# Mutating a minibinder against the MG323 RCK C-terminal domain

The target was the RCK C-terminal domain of MG323, an uncharacterized protein from Mycoplasma genitalium.

Target sequence: HGLENEIINLGNEIIFIRSAVNNKAFFNKRLEEINFRQNTDANIISIMRSNKTVVFPLGPNTEIQPGDIITAVCQQKSLNKYLNYINP

Starting binder: SKKEEIKKMKELVEKAEEIEDLKEKADVLIELLELIAKETPSPGIKGSAKILKKLAELAKENNPKGLKLIVEIAGQYTDYIAEEAEKQQ

In silico complex, binder last:
Amino acid sequence: HGLENEIINLGNEIIFIRSAVNNKAFFNKRLEEINFRQNTDANIISIMRSNKTVVFPLGPNTEIQPGDIITAVCQQKSLNKYLNYINP
Amino acid sequence: SKKEEIKKMKELVEKAEEIEDLKEKADVLIELLELIAKETPSPGIKGSAKILKKLAELAKENNPKGLKLIVEIAGQYTDYIAEEAEKQQ
Repeated sequence: HGLENEIINLGNEIIFIRSAVNNKAFFNKRLEEINFRQNTDANIISIMRSNKTVVFPLGPNTEIQPGDIITAVCQQKSLNKYLNYINP
Repeated sequence: SKKEEIKKMKELVEKAEEIEDLKEKADVLIELLELIAKETPSPGIKGSAKILKKLAELAKENNPKGLKLIVEIAGQYTDYIAEEAEKQQ
């Protein structure tokens, strides 16, 4: 609902993003398999499952699942790249 | 002790949630994130906590939504650390 895409500009070109994952190509894939960092230039801070369970620990073997909400940090110049990748 | 540090972390989460003044909230958050980074068994959380400390410094000037999100995540990290400590008993 309205919490799926929250974009917070922190200043100094830094963006704090909370967004739902709607790219079906990611579902049930590990972060390493989709090259998340390379394709987004973002740092994942938190992943929350649809059942409100927070995913720990976060690493290359962490899977993205339907209904996941990702909180991430990126530079402002990478914001569109991030959004287009996670929600094409 | 680990139990004492976890109790302190939980107290700091509650304090940060209550504080309305942005600079005071950020100061409490930074103290909390330093403890999280020190006490976490997770290298990922340690790295993220250091990032969040820098973000709290940026948000304290005029970004209540940014600080609120950092409090929420610090609470998630604190809960994880407490759960992992209980598994070691």

All structures and effects on binding described here were computed by a structure prediction model, so they are plausible estimates rather than measurements.

## 1. L58W, G66Y and L69M

Binder Leu58, in helix 3, lay against target Leu10, Asn12 and Ile14. In helix 4, Gly66 grazed target Ile8, Leu10 and Phe16, while Leu69 contacted target Ile8, Phe16 and Arg18. Together, the mutations were predicted to render the binder less potent than the reference (the best design so far, here the starting one), and they were dropped.

Trp58 met target Ile8 and Leu10, Tyr66 hydrogen-bonded to target Glu6 and lay against Ile8, Phe16 and Arg18, and Met69 kept only target Phe16. The pose shifted, and binder Leu52 and Ile70 lost target Phe16. The added bulk may have displaced the helices, though no single mutation could be blamed.

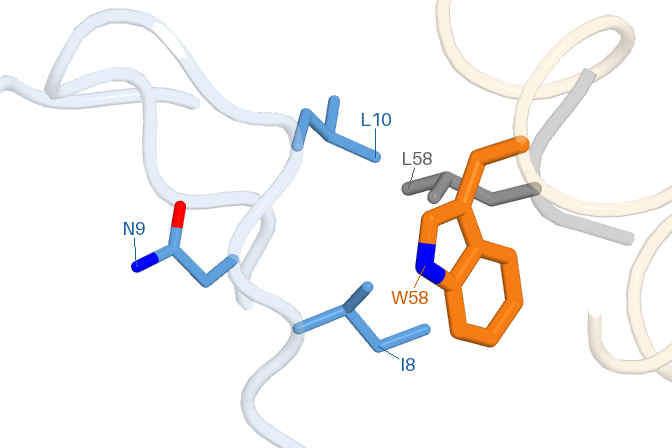
L58W near target Ile8, Asn9 and Leu10, with the old binder overlaid on the new pose, the old side chain gray, the new one orange and target residues blue. The close-ups each come from a single predicted structure, whose polar contacts are dashed; the text goes by what most predictions agree on, which may be fewer bonds.

## 2. N63D

Asn63, in a binder loop, hydrogen-bonded to the backbone of target Asn9. Should the binder carry N63D, the model indicated, its affinity would fall sharply. The reference stayed.

Asp63 made no such bond and only brushed target Ile8, Asn9 and Leu10. A negative charge left without a partner beside these largely nonpolar residues probably cost more than the missing bond itself.

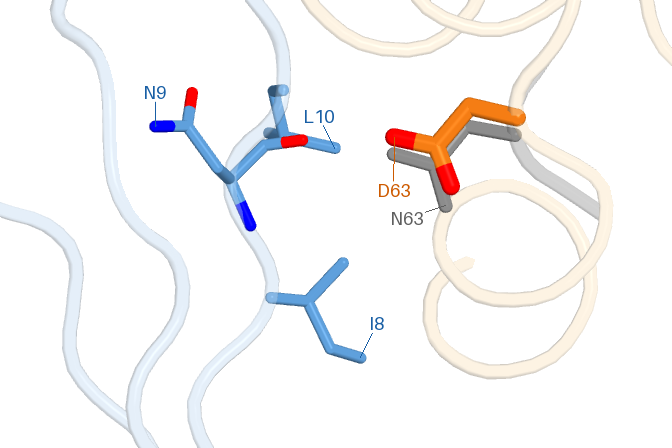
N63D beside target Ile8, Asn9 and Leu10.

## 3. I19L, S48N and L69R

Binder Ile19, in a loop, had no lasting target contact. Ser48, in helix 3, skimmed target Ile44 and Ile45, and Leu69 touched target Ile8, Phe16 and Arg18. With all three mutations made, the binder was predicted to bind better, and this mutant became the reference.

Leu19 stayed clear of the target. Asn48 hydrogen-bonded to the backbone of target Ile44 and rested on target Ile45. Arg69 kept target Ile8 and Phe16 and formed a salt bridge with Glu6, but sat near the like charge of target Arg18. Either new polar contact could have helped, and their contributions were not separated.

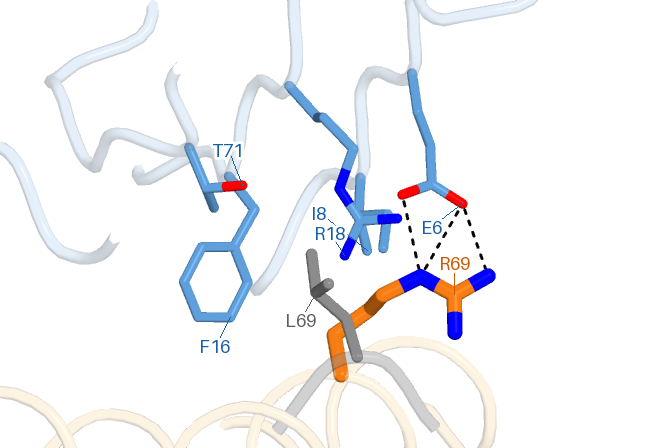
L69R among target Glu6, Ile8, Phe16, Arg18 and Thr71.

## 4. R69V

Binder Arg69 lay across target Glu6, Ile8 and Phe16, pairing with Glu6 close to Arg18. Predicted binding by the R69V mutant surpassed that of the reference. It became the new reference, retaining I19L and S48N.

Val69 touched only target Phe16. Elsewhere, binder Ile45, Leu55 and Leu58 gained contacts with target Leu58, Ile14 and Leu10, respectively, while binder Leu52 and Ile73 lost some packing. Removing the repulsion from target Arg18 and placing a compact hydrophobic group on Phe16 apparently outweighed the lost salt bridge.

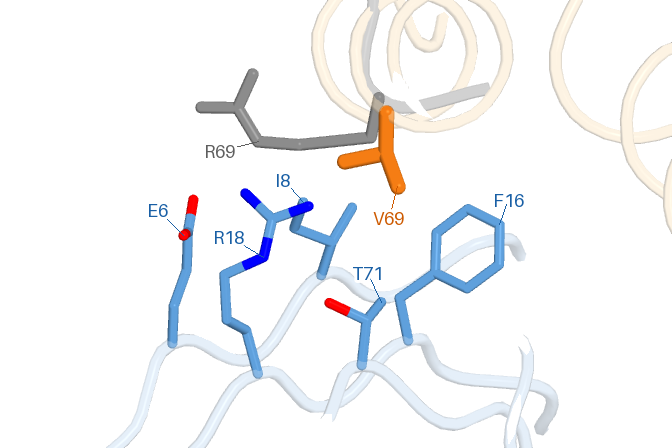
R69V among target Glu6, Ile8, Phe16, Arg18 and Thr71.

## 5. K65L

Binder Lys65, in helix 4, leaned on target Ile8. Taken on its own, K65L appeared binding-neutral in the prediction and was not kept.

Leu65 touched the same residue. The hydrocarbon stretch of lysine presumably already supplied what leucine could offer.

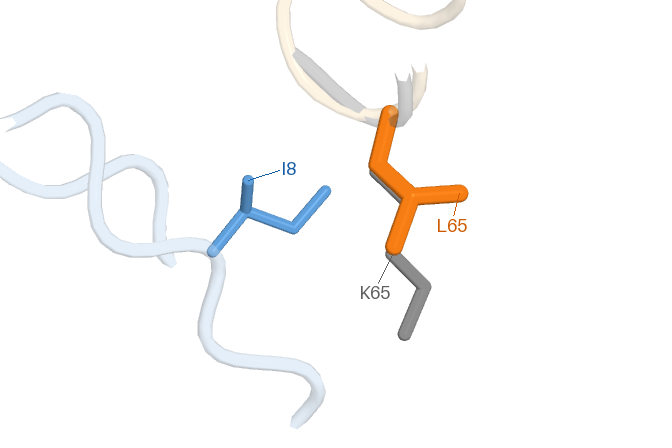
K65L next to target Ile8.

## 6. Y77H

Binder Tyr77, in helix 4, hydrogen-bonded to the backbone of target Ile45 and packed against target Phe56. Y77H was expected to render the binder far less potent than the reference and was discarded.

His77 kept the Phe56 contact but lost the bond. Histidine was probably too short to place a polar group where the tyrosine hydroxyl had been.

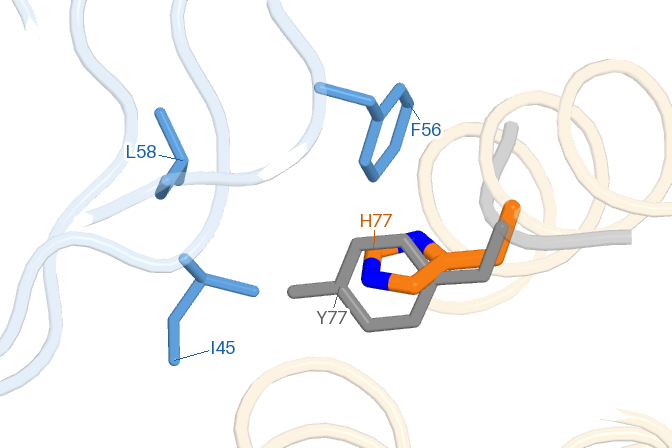
Y77H near target Ile45, Phe56 and Leu58.

## 7. Y77L

This mutant also replaced binder Tyr77, with its bond to the target Ile45 backbone and its ring against Phe56. Should the binder carry Y77L, its affinity was predicted to fall, so tyrosine remained.

Leu77 still touched target Phe56 but could not form the hydrogen bond, and binder Ile45 lost its own Phe56 contact. Both replacements suggested that touching Phe56 was not enough without the backbone bond. Leucine's greater hydrophobicity may have softened the penalty.

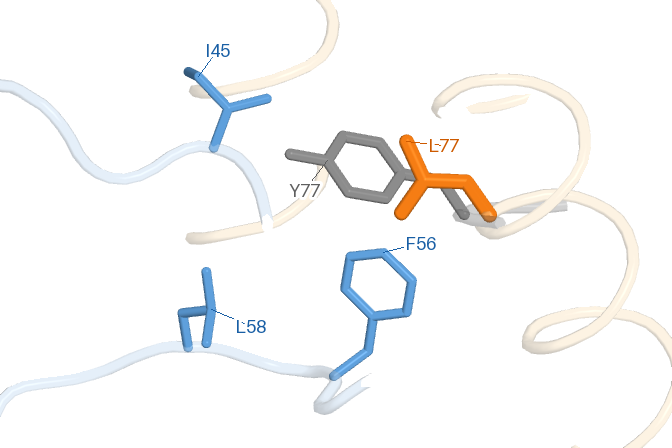
Y77L near target Ile45, Phe56 and Leu58.

## 8. Q76H

Binder Gln76, in helix 4, hydrogen-bonded to target Ser46 and touched Val54. If Q76H was made, the binder was expected to bind about equally well. The reference was unchanged.

His76 retained target Val54 but gave up Ser46. That bond seemed to contribute little, as often happens when water can satisfy the same groups.

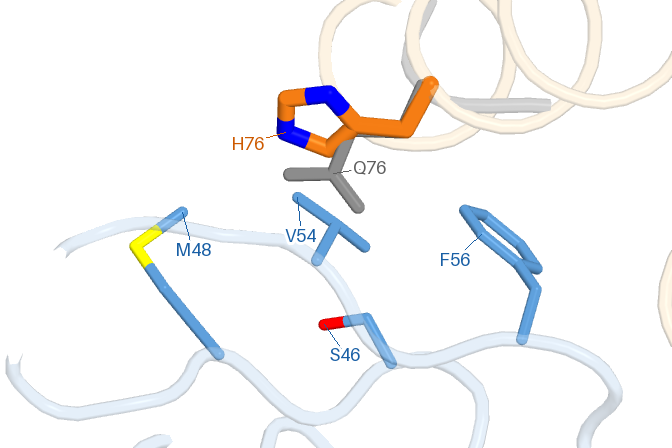
Q76H near target Ser46, Met48, Val54 and Phe56.

## 9. N63G

Binder Asn63 still held its hydrogen bond to the target Asn9 backbone. Computed binding by the N63G mutant resembled that of the reference, and the mutation was not adopted.

Gly63 made no lasting target contact. The bond therefore looked dispensable, supporting the idea that aspartate's charge had caused the earlier penalty. Glycine's flexibility may also have suited the loop.

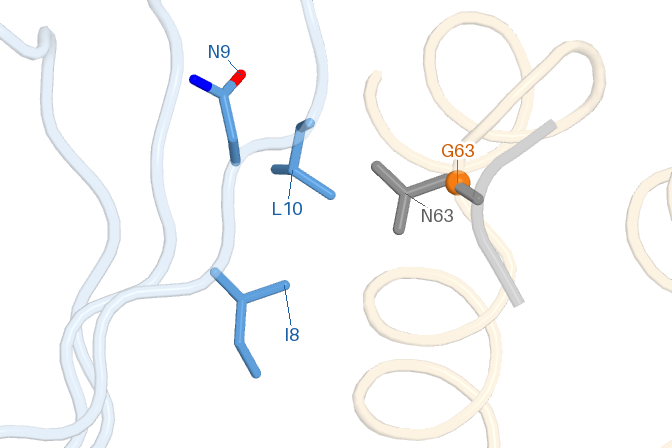
N63G beside target Ile8, Asn9 and Leu10.

## 10. G66F

Binder Gly66 faced target Ile8, Leu10 and Phe16 with only faint contact. Taken on its own, G66F appeared strongly to disfavor binding in the model and was rejected.

Phe66 packed against target Leu10 and Phe16, but binder Leu52 lost Phe16. As with tyrosine in mutant 1, a ring here seemed to crowd a neighbor off that residue. Glycine probably let helix 4 approach the target's strands closely.

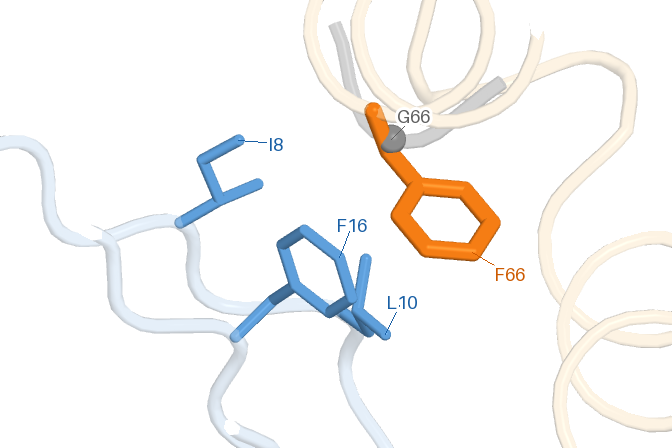
G66F facing target Ile8, Leu10 and Phe16.

## 11. A59P

Binder Ala59, in helix 3, just reached target Leu10. A59P was predicted to leave the binder about as potent as the reference and was not carried forward.

Pro59 had no lasting target contact. Proline usually disrupts helices, but its position near the end of this one may have limited the damage.

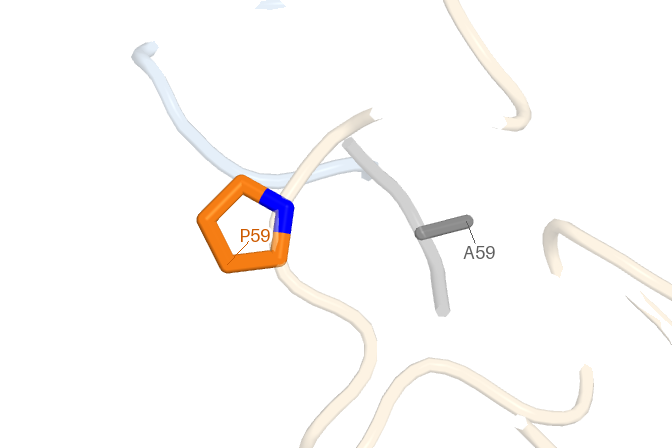
A59P, with the old binder overlaid on the new pose and no target residue close enough to be drawn.

## 12. G44S, K65L and Y77L

Binder Gly44, in helix 3, grazed target Leu58. Lys65 rested on target Ile8, and Tyr77 engaged target Phe56 and the Ile45 backbone. Should the binder carry all three mutations, its affinity was expected to fall. None was kept.

Ser44 gained a hydrogen bond to the target Leu58 backbone, Leu65 kept target Ile8, and Leu77 kept only target Phe56. Since K65L alone had looked neutral and Y77L alone unfavorable, losing tyrosine was the likeliest cause, and the serine bond did not make up for it.

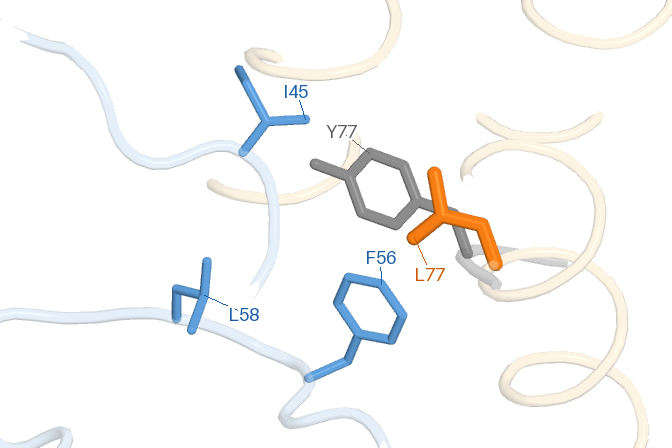
Y77L in the triple mutant, near target Ile45, Phe56 and Leu58.

## 13. N63L

This mutation removed the binder asparagine that bonded to the target Asn9 backbone. If N63L was made, the binder was predicted to bind worse, so Asn63 stayed.

Leu63 packed against target Leu10, while binder Leu58 lost target Ile14. Because glycine had been tolerated, the missing bond was an unlikely explanation. The branched side chain may instead have disturbed the loop and adjacent packing.

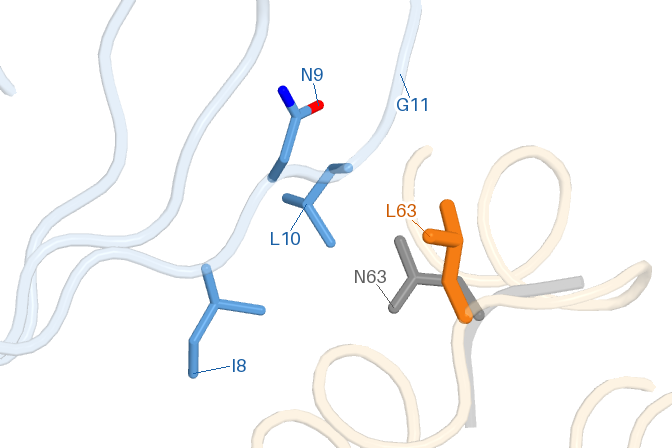
N63L beside target Ile8, Asn9, Leu10 and Gly11.

## 14. N48T, I70V and A85Y

Binder Asn48 bonded to the target Ile44 backbone and touched target Ile45. In helix 4, Ile70 contacted target Phe16, and Ala85 had no regular target contact. Modelled binding by this mutant trailed far behind that of the reference, and it was set aside.

Thr48 kept target Ile45 but lost the bond, Val70 still reached target Phe16, and Tyr85 remained off the interface. The missing bond was a plausible cause, although thinner packing at position 70 could also have mattered.

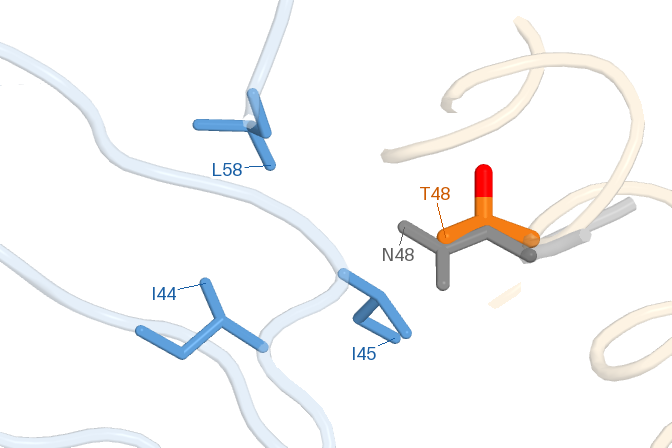
N48T near target Ile44, Ile45 and Leu58.

## 15. I45V, A59H and E72R

Binder Ile45, in helix 3, contacted target Phe56 and Leu58, and Ala59 brushed target Leu10. Glu72, in helix 4, formed a salt bridge with target Arg18. Taken together, the mutations appeared strongly to disfavor predicted binding and were dropped.

Val45 kept only target Phe56, and His59 touched target Leu10 and bonded to its backbone. Arg72 put a positive charge near target Arg18. Turning attraction into repulsion was a likely contributor, but it was never tested alone.

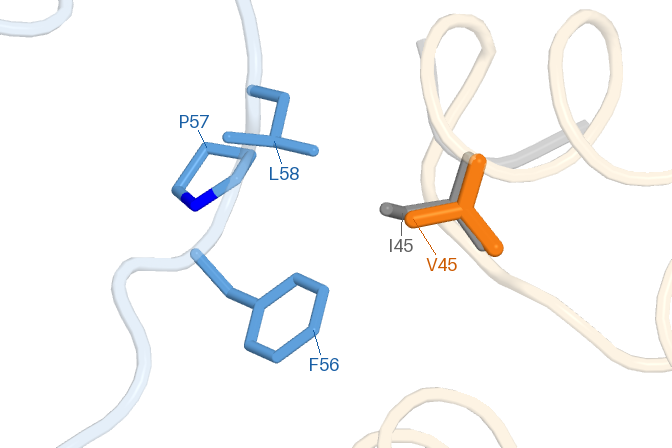
I45V near target Phe56, Pro57 and Leu58.

## 16. Q76E

Binder Gln76 bonded to target Ser46 and lay against Val54. Q76E was expected to leave potency about level with the reference and was not adopted.

Glu76 preserved both contacts. Its similar shape and ability to accept a hydrogen bond probably made it an even exchange.

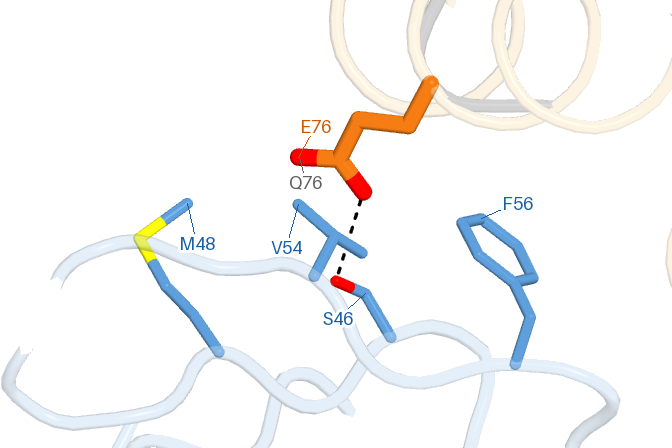
Q76E near target Ser46, Met48, Val54 and Phe56.

## The final design

The best design was mutant 4, which differed from the start by I19L, S48N and L69V. It was predicted to bind far better than the starting design, with a confidently modelled interface.

Final binder: SKKEEIKKMKELVEKAEELEDLKEKADVLIELLELIAKETPSPGIKGNAKILKKLAELAKENNPKGLKVIVEIAGQYTDYIAEEAEKQQ

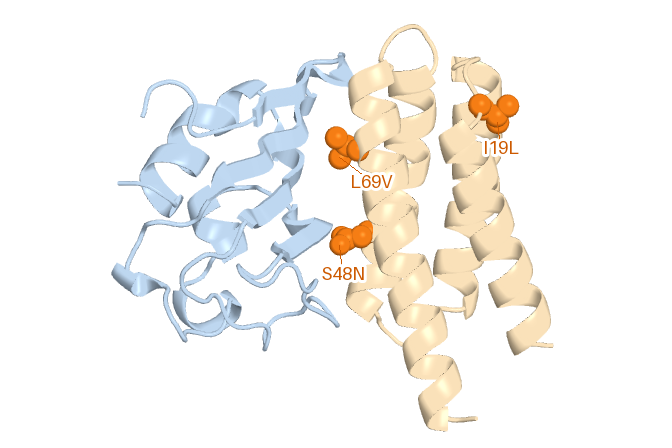
The final complex, with the target pale blue, the binder pale orange and side chains that differ from the start shown as orange spheres.

## What the predictions favored

The predictions favored hydrophobic binder side chains over the target's strands: Leu52, Val69 and Ile70 on Phe16, Leu55 on Leu10, Ile14, Phe16 and Val73, and Leu58 on the stretch around Leu10 and Ile14. Binder Ile45, Tyr77 and Tyr80 gathered around target Phe56. Several of these roles rested on modelled contacts alone.

Among polar contacts, the bond from binder Tyr77 to the target Ile45 backbone had the clearest support. Binder Asn48, bonded to the target Ile44 backbone, and Glu72, paired with target Arg18, also looked worth keeping, although they were changed only in combinations. Binder positions 65 and 76 tolerated the replacements tried, and position 63 accepted asparagine or glycine.

The predictions disfavored an aromatic ring in place of binder Gly66, aspartate or leucine at 63, and histidine or leucine at 77. They also suggested keeping positive charge away from target Arg18, with compact, nonpolar valine preferred over arginine at binder position 69.